The nanobody covered a surface of the addiction module antitoxin RelB, from the Parcubacteria group, made of strands, a short loop and adjoining helices.

Target sequence: MEKCKITYHPKVFKIDIPRLKYLAKKILPIIYKKLSFYPETYGLPLRSPLKGYWKLRIGDYRIIYKIVDNEIRIQVIGHRREVYEIVKRRLGLI

Starting nanobody: QVQLQESGGGLVQPGGSLRLSCSASGSTSNIYEIGWYRQALGKQRELVANILGVDITQYIDSVKGRFTISRDNAKNMVYLQMNSLKPEDTAVYFCNARVRPGDDPFYTIDYWGQGTQVTVSS

Predicted complex (target, then binder):
Amino acid sequence: MEKCKITYHPKVFKIDIPRLKYLAKKILPIIYKKLSFYPETYGLPLRSPLKGYWKLRIGDYRIIYKIVDNEIRIQVIGHRREVYEIVKRRLGLI
Amino acid sequence: QVQLQESGGGLVQPGGSLRLSCSASGSTSNIYEIGWYRQALGKQRELVANILGVDITQYIDSVKGRFTISRDNAKNMVYLQMNSLKPEDTAVYFCNARVRPGDDPFYTIDYWGQGTQVTVSS
């Protein structure tokens, strides 16, 4: 098993984490634990228009990420009701 | 360029405490993650605790409630207070800083200190 580097989009720090408030302390360690070693085991691949991206489910929240070699690039952390609109907008798809 | 220097490691009995310090110098303005990793003999380096962005702290499960990461921005120092130490905490502890030097949201550079040994034994 090879350890993956986790990198966060700057807007995750500027927007997503502040919106999570106290939940960030619960969610961030789970992201590290699950995605550092098992990004394809715990996540599910997404389809068009987000083909090439993955999601991790933590309760009502979703983490959208891309796997590039041994790097896990976190695009968005958000509630299931809004996360897909946020990621499409952040990626310039809408 | 960022230079990191750790101190505060040592030998301690189970149940004891240590405080690790990390001094950051150089071009510190672009650091967006700073914290502590550890590497036990024969194992991969693992996160212990870090500070993400402005003030979001995270800890791995095995150290929650026992370790506290803190930061003094005026002195460019990061600390790891380690209480209730266990033999399983024996490792070399490394300070890490991650910078984003340019506009690419996912191009980052990791800087590491030399490491400080923590040994917990009877």

Numbering is sequential along each chain and follows no antibody scheme. In the starting model, the binder's CDR3 lay along target residues K5 to P10 and reached R73 to Q75. CDR1 and CDR2 met the hydrophobic target residue F13, with CDR2 extending to I17 and L28, while the framework touched target K3, Y32 and K33. All structures and binding effects described here were computed, and would need to be checked by experiment.

## Design 1: position 106

Mutating F to W at position 106, in CDR3, was predicted to tighten binding. Like the phenylalanine, the tryptophan packed against target T7, Y8, H9, R73 and Q75, although contact with I74 was lost. Its broader ring system may have covered this patch of strands and loop more fully. This design became the running best.

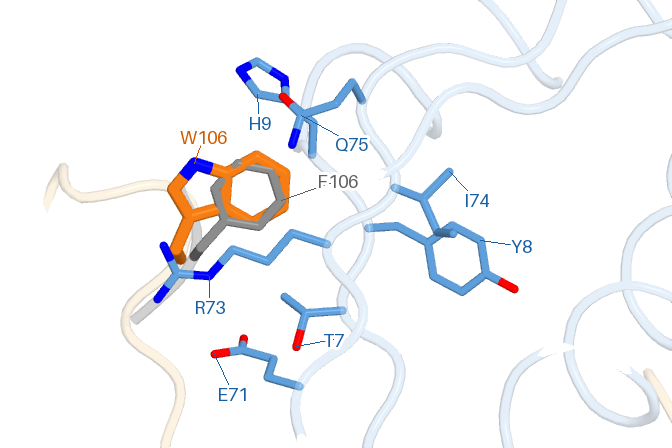
F to W at position 106 near target T7, Y8, H9, R73 and Q75, with the old side chain in gray, the new one in orange and target residues in blue. Here and below, any dashes link polar atoms that lie close in one sampled model; a bond that most other predictions lack is treated as absent in the text.

## Design 2: position 108

With T to M at position 108 in CDR3, the design scored below the running best. The threonine had hydrogen-bonded to target K5, whereas methionine, lacking a hydroxyl, only grazed T7. Binder R98 gained a hydrogen bond to target T7, but binder R100 lost its bond to the backbone of Y8. A small polar residue seemed better suited here, and threonine stayed.

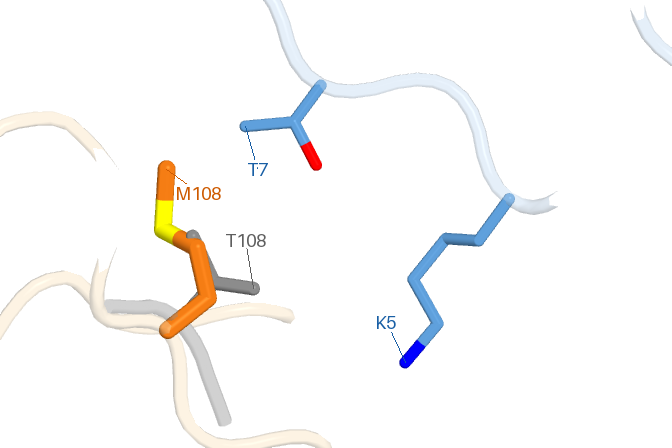
T to M at position 108, with target K5 and T7.

## Design 3: position 106

The mutation W to Y at position 106 was predicted to destabilize the complex substantially. Tyrosine kept the packing on target H9 and R73 and formed a hydrogen bond to Q75, but no longer reached T7 or Y8. The new bond apparently could not replace contact with that strand, which both phenylalanine and tryptophan had made. W106 was retained.

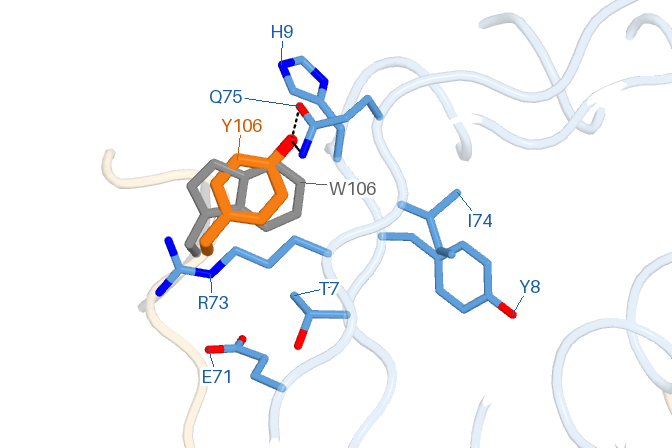
W to Y at position 106, with target T7, Y8, H9, R73 and Q75.

## Design 4: position 98

Changing R to F at position 98 in CDR3 gave much weaker predicted binding. The arginine had lain against target K5 and hydrogen-bonded to the backbone of I6. Phenylalanine has no side-chain donor for such a bond, but it could not be placed reliably in the model, so this explanation remained tentative. The mutation was dropped.

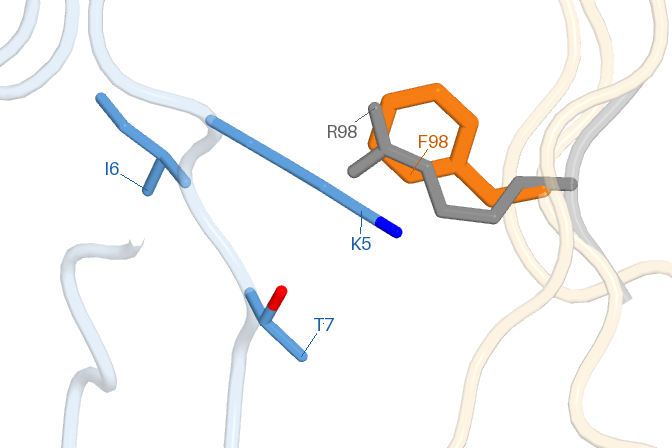
R to F at position 98, with target K5, I6 and T7.

## Design 5: position 32

A design carrying Y to F at position 32, in the binder's CDR1, was superior by the score. Either ring packed on target F13, and binder R98 now gained a hydrogen bond to target T7. Removing the hydroxyl may have suited the nonpolar surroundings of F13. The mutation joined W106 in the running best.

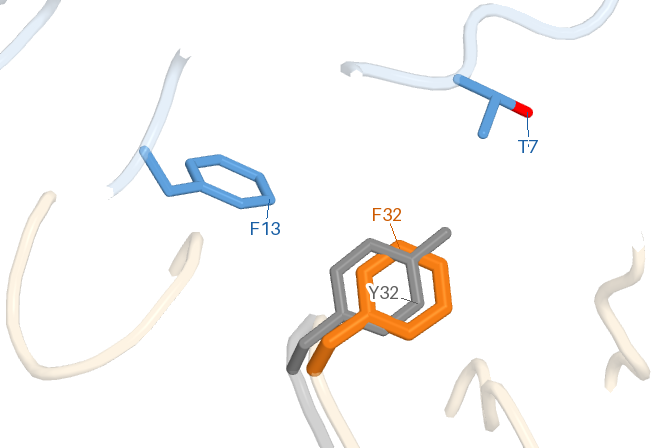
Y to F at binder position 32, with target T7 and F13.

## Design 6: position 100

After R to Y at position 100 in CDR3, the design scored far below the running best. Tyrosine reproduced both of the arginine's contacts, a hydrogen bond to the backbone of target Y8 and packing on P10. The contacts therefore did not explain the drop, though the lost charge or flexibility may have mattered. Arginine was kept.

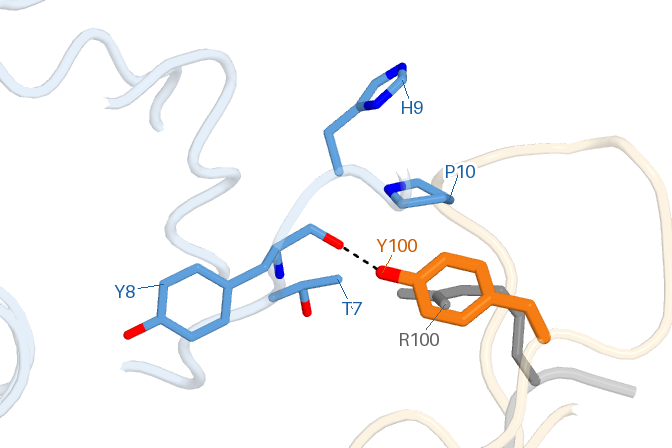
R to Y at position 100, with target Y8, H9 and P10.

## Design 7: position 100

The mutation R to K at position 100 was predicted to weaken binding. Lysine still packed on target P10 but missed the Y8 backbone. Elsewhere, binder Q58 and W106 gained packing on target P29 and I74, respectively, while binder R98 lost its bond to T7 and P105 its contact with H9. Positive charge alone seemed insufficient to replace arginine's longer reach and multiple donors, and R100 remained.

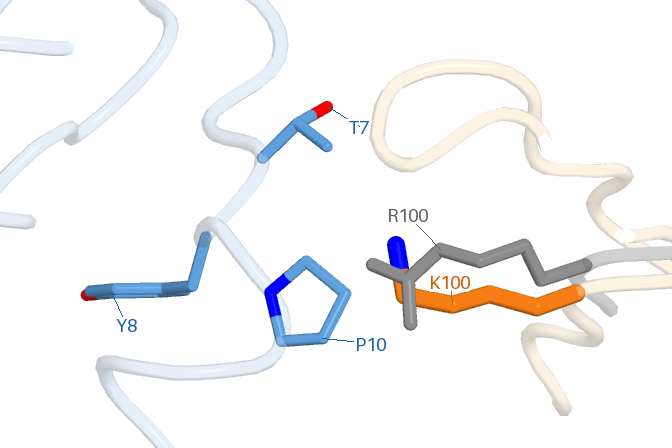
R to K at position 100, with target T7, Y8 and P10.

## Design 8: position 32

Replacing the binder's ring, F to L at position 32, left the score essentially unchanged. Leucine also packed on target F13, suggesting that a nonpolar side chain sufficed without being aromatic. New contacts from binder E33, R45 and L52 may have offset the loss of those from R98 to target T7 and from P105 to H9. The running best kept F32.

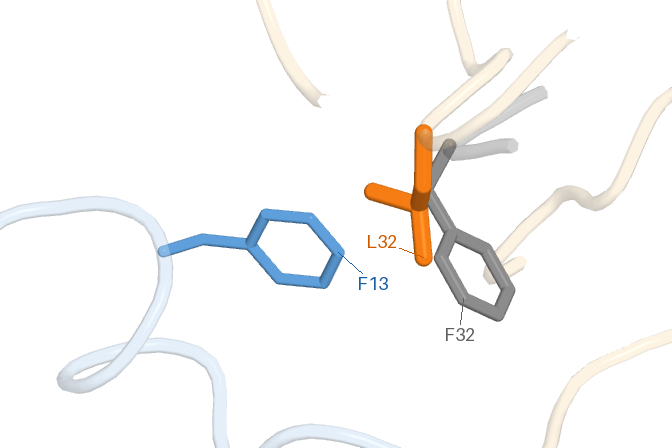
F to L at binder position 32, with target F13.

## Design 9: position 57

Predicted binding was about the same with T to Y at position 57 in CDR2. Threonine had only brushed target K25, and tyrosine found no consistent partner on the target. The position appeared peripheral to the interface, and the mutation was not adopted.

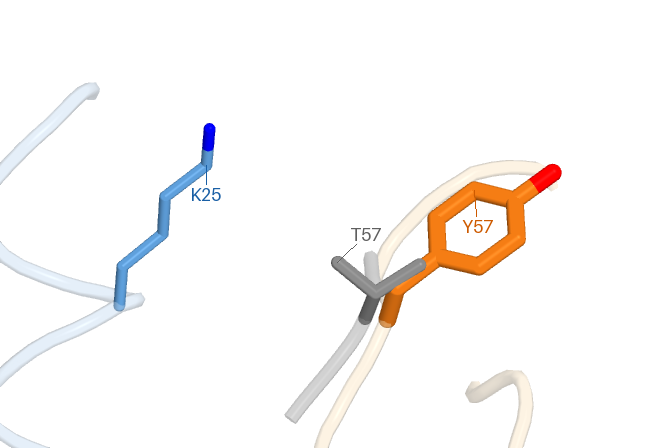
T to Y at position 57, with target K25.

## Design 10: position 53

The mutation G to S at position 53, in CDR2, was predicted to stabilize the complex. Glycine had hardly reached target F13, whereas serine packed against it. Binder I56 also gained contact with F13, and binder Q58 and I60 with target Y32. The small side chain may have filled a gap and steadied the loop. This design became the running best.

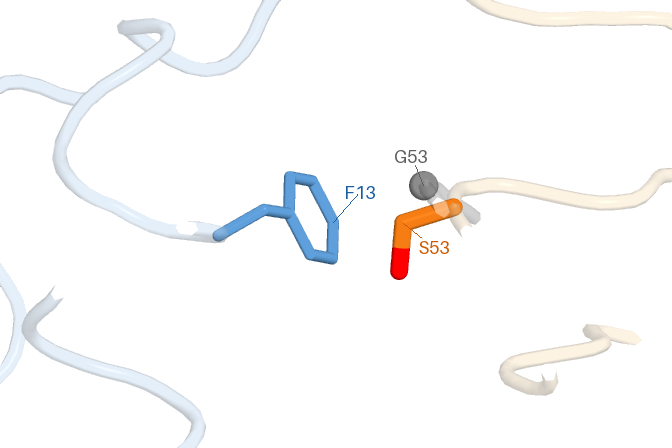
G to S at position 53, with target F13.

## Design 11: position 52

With L to I at position 52 in CDR2, the design was inferior by the score. Isoleucine kept leucine's contact with target F13 and added L28, but binder S53 and I56 both lost their packing on F13. Branching closer to the backbone may have disturbed the fit of these neighbors. Leucine stayed.

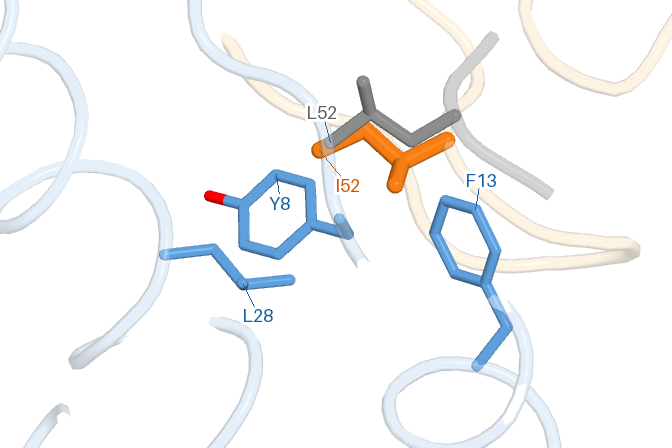
L to I at position 52, with target F13 and L28.

## Design 12: position 58

Substituting Q to M at position 58 in CDR2 led to weaker predicted binding. Glutamine had packed on target Y32, and methionine touched L28 and P29 as well. The wider nonpolar contact did not account for the result, and the running best kept Q58.

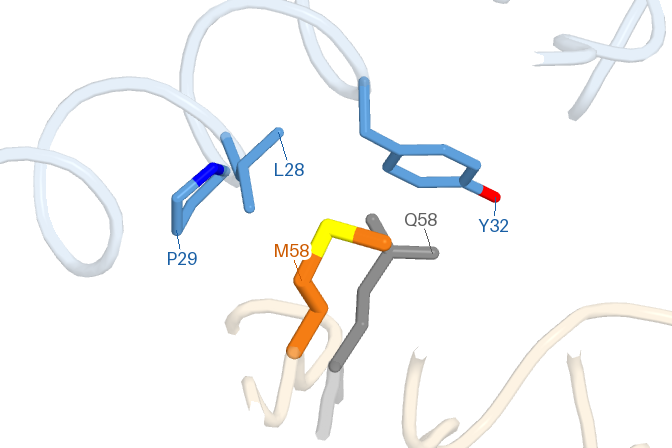
Q to M at position 58, with target L28, P29 and Y32.

## Design 13: position 98

The design with R to H at position 98 scored far below the running best. Despite the nearby like charge, arginine had packed on target K5 and hydrogen-bonded to T7 and the I6 backbone. The shorter histidine made no lasting target contact. Binder F32 and T108 picked up contacts, but S53 and I56 lost target F13, and Q58 lost target Y32. Together with the phenylalanine result, this suggested that a long hydrogen-bond donor was needed to reach the strand. R98 was retained.

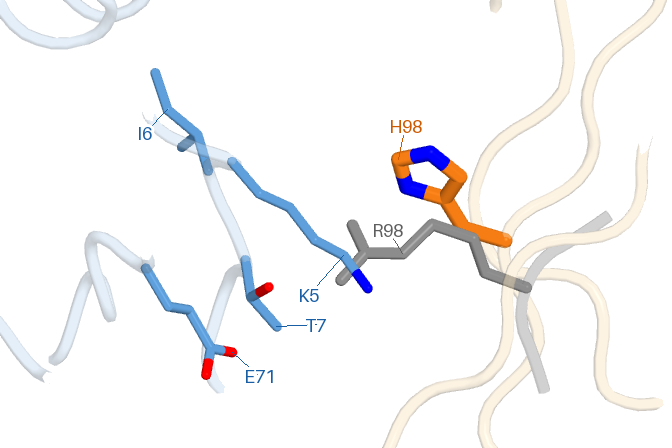
R to H at position 98, with target K5, I6 and T7.

## Design 14: position 105

Mutating P to S at position 105 in CDR3 was predicted to destabilize the complex markedly. Proline had packed on target H9 and P10, while serine touched only P10. Binder L47 and T108 gained hydrogen bonds, and Q58 lost contact with target Y32. The proline ring probably both supplied packing surface and held the loop in shape beside W106, and it was kept.

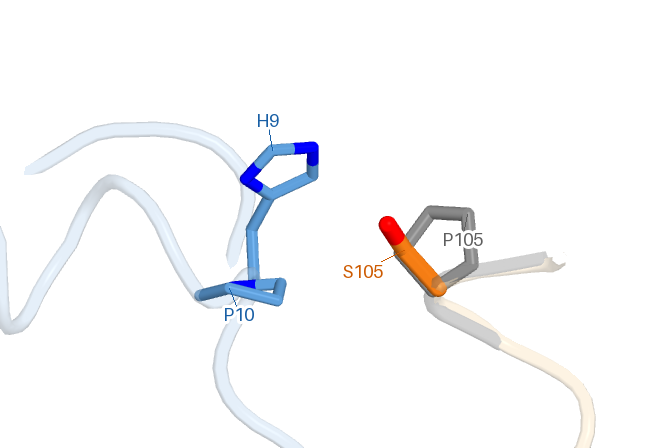
P to S at position 105, with target H9 and P10.

## Design 15: position 100

Binding was predicted to be far weaker with R to L at position 100. Leucine has neither arginine's charge nor a side-chain donor for the backbone of target Y8. Its modelled placement was too uncertain to assign contacts, and the mutation was discarded.

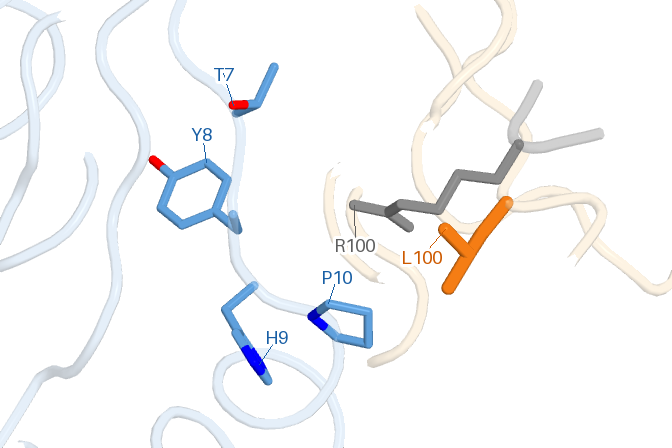
R to L at position 100, with target Y8, H9 and P10.

## Design 16: position 100

The mutation R to Q at position 100 was greatly inferior by the score. Glutamine only skimmed target Y8 and P10, which arginine had engaged directly. Binder F32 gained contact with target F13 and I56 with A24, but S53 and I56 lost F13, and I60 lost target Y32. All three uncharged replacements carried large penalties and lysine a more moderate one, hinting that both charge and arginine's shape contributed. Arginine stayed.

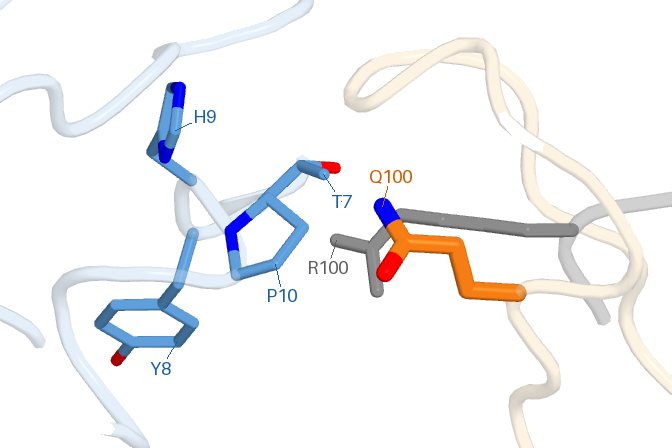
R to Q at position 100, with target Y8, H9 and P10.

## What the predictions favored

The best design overall was design 10, which combined F to W at position 106, Y to F at position 32 and G to S at position 53. It scored far above the starting nanobody, and its interface was modelled with confidence.

Final nanobody: QVQLQESGGGLVQPGGSLRLSCSASGSTSNIFEIGWYRQALGKQRELVANILSVDITQYIDSVKGRFTISRDNAKNMVYLQMNSLKPEDTAVYFCNARVRPGDDPWYTIDYWGQGTQVTVSS

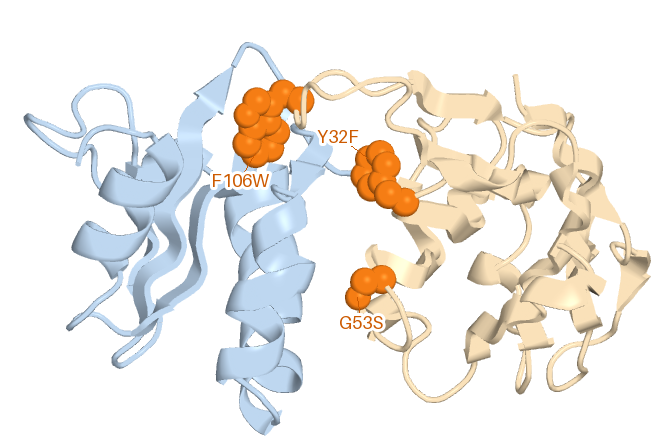
The final complex, with the target in pale blue, the binder in pale orange and side chains that differ from the start as orange spheres.

Along the target's K5 to P10 segment, the predictions favored arginines at binder positions 98 and 100, hydrogen-bonding to the backbone, with proline at 105 and tryptophan at 106 providing packing. Threonine was preferred to methionine at 108. Around target F13, they favored leucine at 52 and a small serine at 53, supported by binder I56. A nonpolar residue suited binder position 32, although its contact with F13 did not persist in the final model.

Binder L47, Q58 and I60 covered target Y32, and binder D61 and D110 formed salt bridges with target K33 and K5, respectively. Of these, only Q58 was varied. The predictions argued against replacing either arginine or the proline, and against tyrosine at 106, isoleucine at 52 or methionine at 58, while added bulk at 57 brought no benefit.